Researcher: The target is HPr, the phosphocarrier protein of the bacterial phosphotransferase system. Its site is a largely helical face with adjoining loops, and the binder is an antibody Fv.

Target sequence: MKQFTYTITDPVGIHARPAGVLAKQAKALDSTVTIAKADGKSAAATKLMALMGLGIKQGDTVTVTVEGGNEETNAAAMEKFFKDNL

Starting design: VH: EVQLVESGGGLVQPGGSLRLSCAASGFTFSSYEMNWVRQAPGKGLEWVGEILTKIQGHTTHYAESVKGRFTISRDDSKNSLYLQMNSLKTEDTAVYYCARWHIGEDDDEISIGGFDPWGQGTTVTVSS VL: DIVMTQTPLSLSVTPGQPASISCKSSQSLLFGEDDAYLNWVLQKPGQSPQRLIYELSNRASGVPDRFSGSGSGTDFTLKISRVEAEDVGVYYCMQDKKLLTFGQGTKLEIK

Predicted starting complex, target first:
Amino acid sequence: MKQFTYTITDPVGIHARPAGVLAKQAKALDSTVTIAKADGKSAAATKLMALMGLGIKQGDTVTVTVEGGNEETNAAAMEKFFKDNL
Amino acid sequence: EVQLVESGGGLVQPGGSLRLSCAASGFTFSSYEMNWVRQAPGKGLEWVGEILTKIQGHTTHYAESVKGRFTISRDDSKNSLYLQMNSLKTEDTAVYYCARWHIGEDDDEISIGGFDPWGQGTTVTVSS
Amino acid sequence: DIVMTQTPLSLSVTPGQPASISCKSSQSLLFGEDDAYLNWVLQKPGQSPQRLIYELSNRASGVPDRFSGSGSGTDFTLKISRVEAEDVGVYYCMQDKKLLTFGQGTKLEIK
Repeated sequence: MKQFTYTITDPVGIHARPAGVLAKQAKALDSTVTIAKADGKSAAATKLMALMGLGIKQGDTVTVTVEGGNEETNAAAMEKFFKDNL
Repeated sequence: EVQLVESGGGLVQPGGSLRLSCAASGFTFSSYEMNWVRQAPGKGLEWVGEILTKIQGHTTHYAESVKGRFTISRDDSKNSLYLQMNSLKTEDTAVYYCARWHIGEDDDEISIGGFDPWGQGTTVTVSS
Repeated sequence: DIVMTQTPLSLSVTPGQPASISCKSSQSLLFGEDDAYLNWVLQKPGQSPQRLIYELSNRASGVPDRFSGSGSGTDFTLKISRVEAEDVGVYYCMQDKKLLTFGQGTKLEIK
């Protein structure tokens, strides 16, 4: 299991466009990726509507958990995605 | 059937105002980002602006050519998208389309991007 | 804004022959390894625009396999392997990475 935190900088938060791209990228990984809010609510990154339903906004800190497969490589790829798009 | 129908176009003088409507059906309107696109006579397509979903605060963005004069709004309870156009200029003469920005989650496939569907368009003529 | 530049602006093709339309963006539109924020739109005479290609190379529902999209970060191509009479219209590339912008359009006509 690999895990990192990220504070959202996108003015709109995790909205449809970055959520959709995240979901597509997560589906291509051999790891399970979970996005969790500070209040404990979470969604699999591959579940687009559930992810968007979390209502993650600018300034929120999320915990990203990467489990199974090539965890190290996949966690690094996910962290880069957040930095580049969120 | 997924459908968008624009209305409210017409003839208006420069400096005037007009409000366009777009009625949506056949899909969960509140889950989709919506857009206005226009096409001046004999010209190409020009994006006018977008309005995001309620979870995204109904945030709007506009092309520079209309910023400060046009306002996009939506009423999710009525499945309706609106374009309020103020301080109209002759260069605003166009067919105005509403369009749904596509995002979908089908089985094990995510699809993102483009506009689908487009409405039939409503014509706005700004002329003395 | 991301500027989209199409060439040619007009194209006249004999039925059965191939056609190719180029689109260049002022910024990279790539996301991930194989996808891009690049779409193609077709407007047939007298009709509303319709989605043709999304995510660089994916055909919209009902679009024949003679249409294909390809490209790299800033250079994109729409190809029609064998043009048919029903393919007449204006083709636009469109980016949806940062706001939205269209190319100028390419009018396809049958000789």

How do they meet?

Modeller: Every structure and outcome here is a computed prediction, untested by experiment. Numbering runs sequentially along each chain, without an antibody scheme.

Heavy-chain CDR-H3 lays W101, I103, I110 and I112 across a target patch that includes A16, G20, V21, A23 and L48. Heavy-chain E50 forms a salt bridge with target R17, and light-chain E55 with target K24. Each mutant is compared with the parent, meaning the best design so far.

Researcher: How would you categorise heavy-chain W101E/I110E: affinity-enhancing, reducing or neutral?

Modeller: Strongly affinity-reducing, by prediction. In the parent, W101 rests against target A16 and R17, and I110 against A23, K24, K27 and L48. The mutant cannot be placed reliably on the target. Burying charges probably costs more than the nearby basic residues repay, but neither substitution can be singled out.

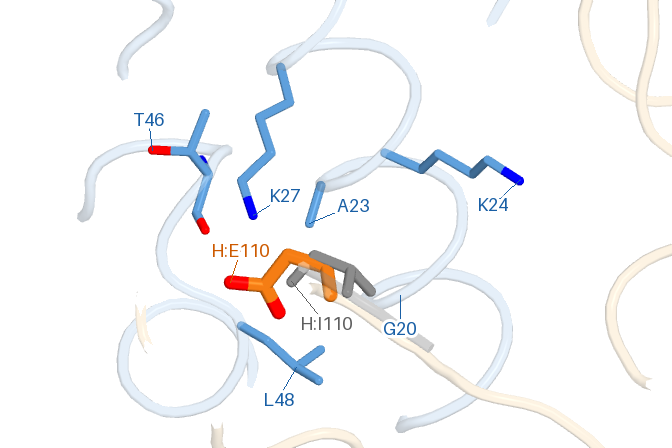
Heavy-chain I110E near target A23, K24, K27 and L48, with the old side chain gray, the new one orange and target residues blue. Only one of the repeated predictions is pictured each time, with dashes for its possible hydrogen bonds; some don't hold up in repeat predictions, and the text doesn't count them.

Researcher: Is binding better after heavy-chain I103V, or not?

Modeller: Not better; it is predicted to be about unchanged. The shorter valine keeps target L48 but lets go of A16, and heavy-chain I112 loses touch with target K24. A small hydrophobic trim seems tolerable here. The parent stays.

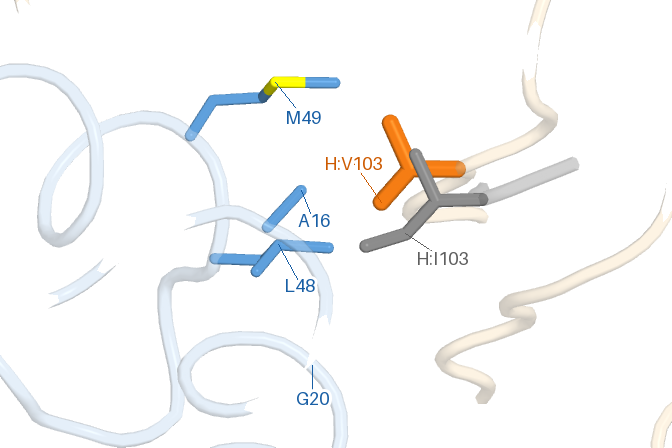
Heavy-chain I103V beside target A16, G20, L48 and M49.

Researcher: Is heavy-chain W101G/H102Q a worse binder than the parent, or a better one?

Modeller: It is expected to bind far worse. Glycine removes the ring that covers target A16 and R17, whereas H102 has no stable target contact to lose. The missing ring and a floppier loop are plausible causes, though the substitutions come together and no dependable bound arrangement emerges.

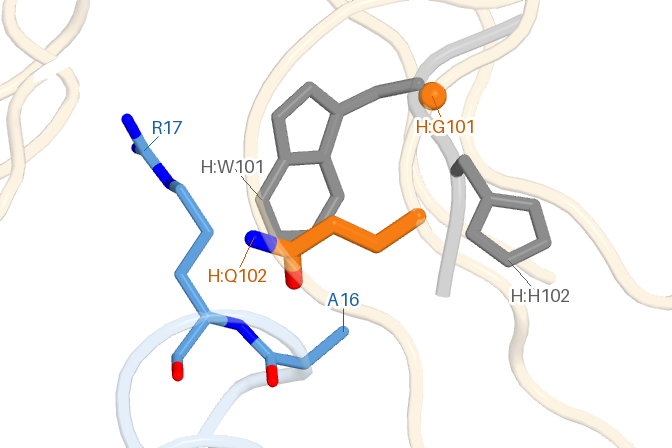
Heavy-chain W101G/H102Q with target A16 and R17.

Researcher: Evaluate light-chain F31T against the parent.

Modeller: It probably matches the parent in modelled binding. In CDR-L1, threonine preserves phenylalanine's contact with target V21 and adds a backbone hydrogen bond to Q25. The aromatic ring appears dispensable, but the substitution is not carried forward.

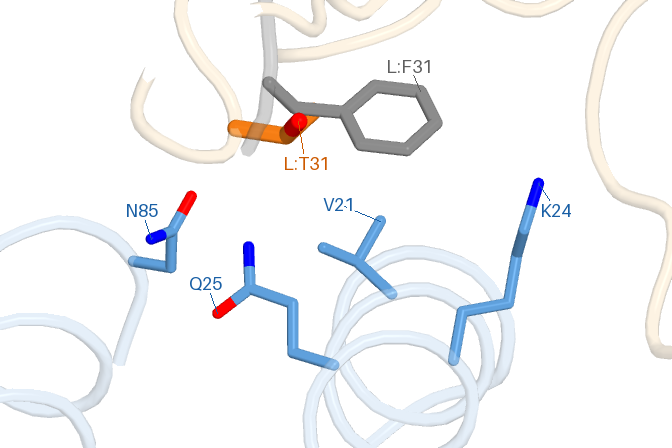
Light-chain F31T near target V21, K24 and Q25.

Researcher: Would heavy-chain I112L be preferred for engaging the target?

Modeller: No; neither is predicted to bind better. Leucine still lies against target G20 and K24 but gives up V21. Meanwhile, heavy-chain D108 gains a backbone hydrogen bond to target K27 and a salt bridge with K47. These changes may offset each other, and isoleucine stays.

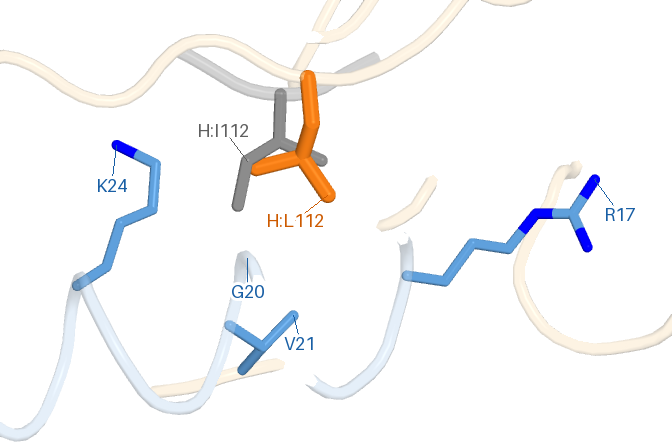
Heavy-chain I112L alongside target G20, V21 and K24.

Researcher: Which direction does binding move with heavy-chain Q56N?

Modeller: Upward, in the prediction, so this mutant becomes the parent. Both amides sit in CDR-H2 against target V12 and H15. The new contacts arise elsewhere: heavy-chain L52 reaches target H15, and light-chain F31 reaches target K24. A side chain shorter by one methylene may let the Fv settle more snugly.

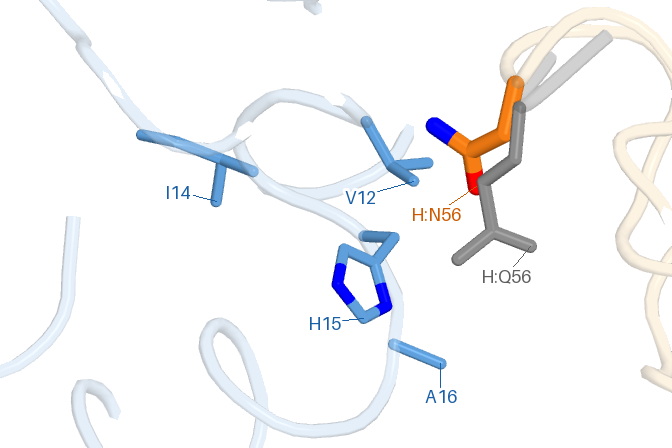
Heavy-chain Q56N beside target V12, I14 and H15.

Researcher: Does heavy-chain W101L enhance affinity, reduce it or leave it alone?

Modeller: It reduces predicted affinity. Leucine only grazes target A16 and R17, which tryptophan covers. Light-chain D96 loses its backbone hydrogen bond to target R17, and heavy-chain I112 loses target K24. Heavy-chain E33 and D108 gain hydrogen bonds to target A16 and K27 respectively, apparently without compensating. The position seems to need the broad ring as well as hydrophobicity.

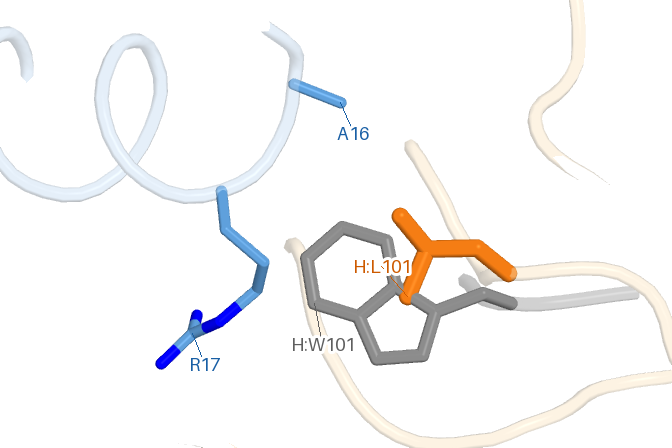
Heavy-chain W101L with target A16 and R17.

Researcher: Does heavy-chain E33L improve binding, or not?

Modeller: It does not; computed binding is worse. This CDR-H1 glutamate skims target H15 and A16, and leucine just as lightly skims A16 and R17. Light-chain Y37 loses its packing against target R17, although the heavy-chain E50 salt bridge to that arginine, which comes and goes between models, reappears. Leucine may disturb the arginine's surroundings, but its own contacts explain little.

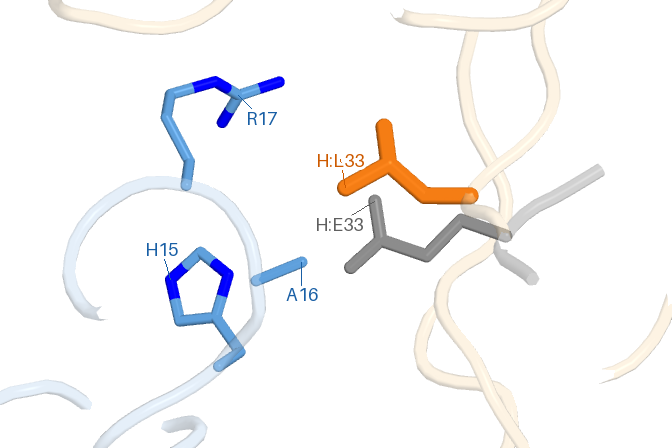
Heavy-chain E33L near target H15, A16 and R17.

Researcher: Is the Fv a worse or a better binder after heavy-chain I112Y?

Modeller: Far worse, according to the prediction. Isoleucine fits against target G20, V21 and K24, while the tyrosine mutant has no trustworthy placement. Since leucine is tolerated, I infer that there is too little room against this helix for a large ring with a polar tip.

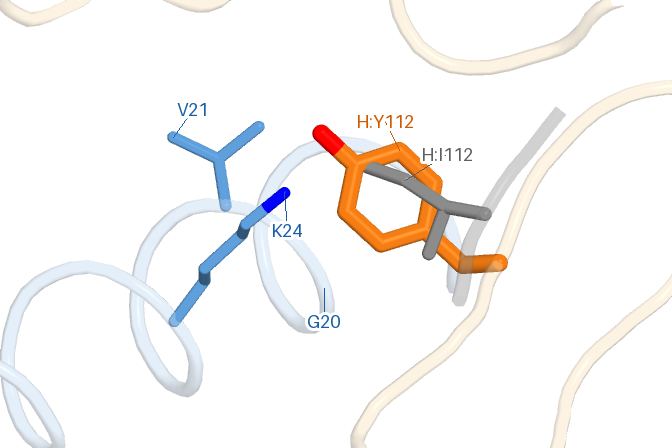
Heavy-chain I112Y beside target G20, V21 and K24.

Researcher: How does heavy-chain D108E compare with the parent?

Modeller: Its expected binding is about level, and the parent stays. Either acid in this CDR-H3 position only brushes target K27, so extra length with the same charge seems to offer little.

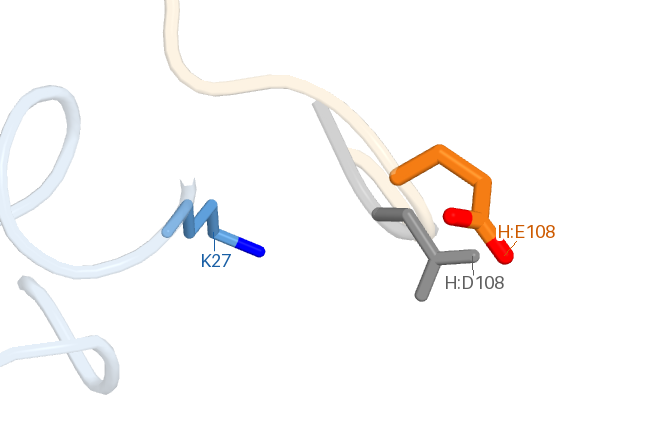
Heavy-chain D108E with target K27.

Researcher: Would the mutant carrying heavy-chain D108R/light-chain D96L be preferred?

Modeller: No, the parent is predicted to bind better. Heavy-chain R108 remains marginal to target K27. In CDR-L3, light-chain L96 leans on target R17, but the backbone hydrogen bond is gone. Heavy-chain E33 gains contact with target A16, while heavy-chain N56 loses target V12, W101 loses A16, and I110 loses its hydrogen bond to K24. Removing acids near a basic surface could be unfavourable, though either substitution might be responsible.

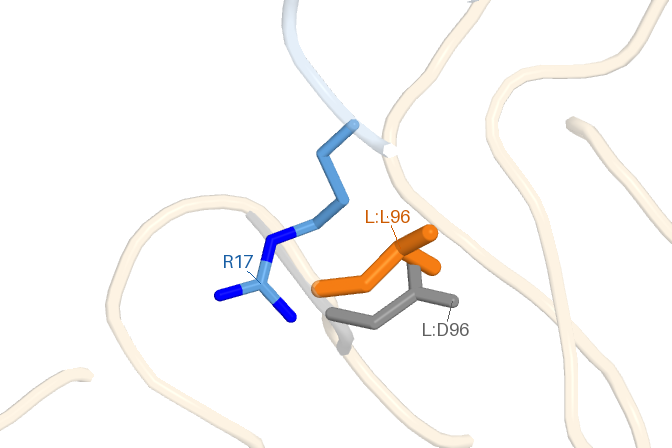
Light-chain D96L beside target R17.

Researcher: Which way does binding go with heavy-chain D108E/I110L?

Modeller: Downward, as modelled. E108 gains a backbone hydrogen bond to target K27. L110 still touches target A23, K24, K27 and L48, but lacks isoleucine's backbone hydrogen bond to K24. Because D108E alone is about neutral, suspicion falls on I110L, whose different branching may seat the loop less well.

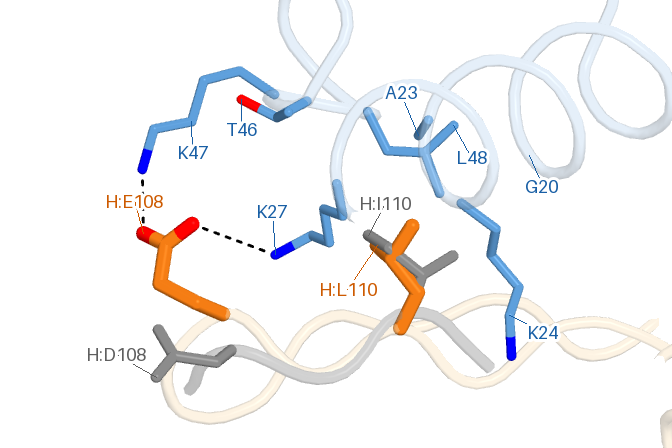
Heavy-chain D108E/I110L near target A23, K24, K27 and L48.

Researcher: Categorise heavy-chain I110V/light-chain D96T: enhancing, reducing or neutral?

Modeller: Sharply reducing, for computed affinity. Heavy-chain V110 holds target A23 and K27 but no longer reaches K24 or L48. Light-chain T96 retains the backbone hydrogen bond to target R17. Heavy-chain W101 and I103 both lose target A16, and heavy-chain N56 loses target V12, although heavy-chain E33 gains hydrogen bonds to target H15 and A16. Valine may underfill its niche, but the lost light-chain charge could also matter.

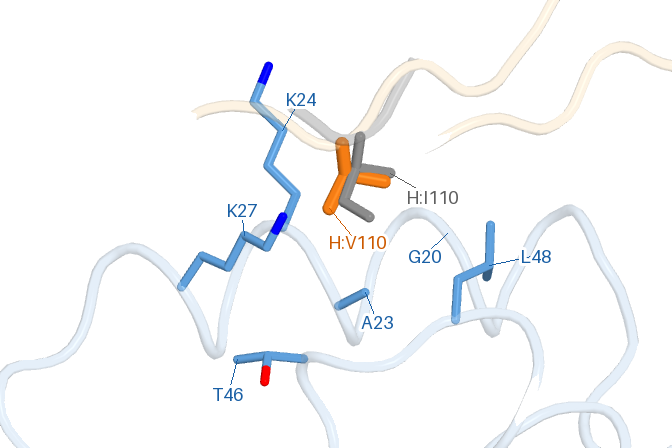
Heavy-chain I110V among target A23, K24, K27 and L48.

Researcher: Is binding better after light-chain D35E/Y37F, or not?

Modeller: Better, yes, in the prediction, and this becomes the parent. In CDR-L1, D35 hardly reaches target K24, whereas the longer E35 forms a salt bridge with it. F37 keeps tyrosine's packing against target R17 and V21 without the hydroxyl, and heavy-chain E50 again pairs with target R17. The added reach is an appealing explanation, but neither substitution appears alone.

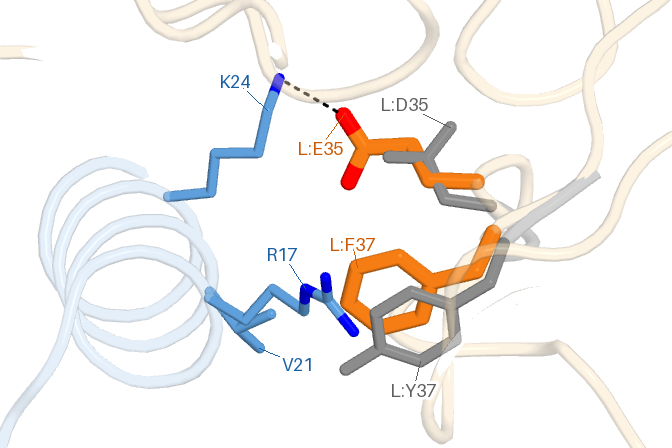
Light-chain D35E/Y37F with target R17, V21 and K24.

Researcher: Does heavy-chain E105S/I110L bind worse than the parent, or better?

Modeller: It is predicted to bind worse. In CDR-H3, E105 lies along target K47 and L48 and hydrogen-bonds to the backbone of L48 and M49; the short serine makes no lasting contact. L110 drops target K27 but here keeps the hydrogen bond to K24, so leucine does not always break it. Heavy-chain I103 also loses target M52. Both substitutions may contribute.

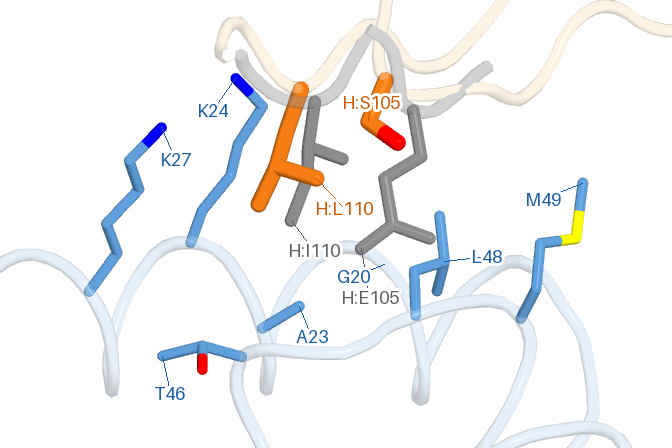
Heavy-chain E105S/I110L near target K24, K27, L48 and M49.

Researcher: Which design is best overall?

Modeller: The one carrying heavy-chain Q56N and light-chain D35E/Y37F. It is predicted to bind far better than the start, with a confidently modelled interface.

Final design: VH: EVQLVESGGGLVQPGGSLRLSCAASGFTFSSYEMNWVRQAPGKGLEWVGEILTKINGHTTHYAESVKGRFTISRDDSKNSLYLQMNSLKTEDTAVYYCARWHIGEDDDEISIGGFDPWGQGTTVTVSS VL: DIVMTQTPLSLSVTPGQPASISCKSSQSLLFGEDEAFLNWVLQKPGQSPQRLIYELSNRASGVPDRFSGSGSGTDFTLKISRVEAEDVGVYYCMQDKKLLTFGQGTKLEIK

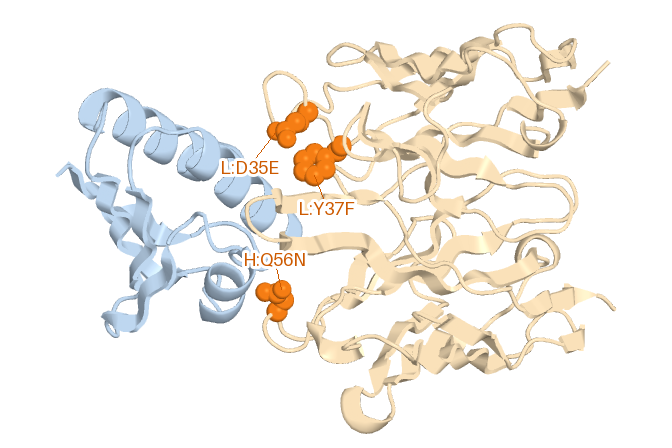
The whole final complex, with the target pale blue, the binder pale orange and the side chains that differ from the start as orange spheres.

Researcher: What does this target want from a binder?

Modeller: The predictions favour a closely fitted hydrophobic CDR-H3. On the heavy chain, that means tryptophan at 101 over target A16 and R17, isoleucine at 110 between target K24 and L48, and aliphatic residues at 103 and 112, which tolerate valine and leucine respectively. Heavy-chain E105 supplies hydrogen bonds to the target backbone, and the shorter amide of heavy-chain N56 is preferred beside target V12 and H15.

Around that core, they favour acids that reach the target's basic residues: heavy-chain E50 for R17, and light-chain E35 and E55 for K24. Light-chain F37 and D96 also hold target R17, while light-chain 31 and heavy-chain 108 allow some variation.

They disfavour shrinking heavy-chain W101, putting tyrosine at heavy-chain 112, or replacing heavy-chain E33 with leucine. Mutants altering heavy-chain I110, heavy-chain E105 or light-chain D96 also lose predicted binding, though that evidence comes entirely from paired substitutions.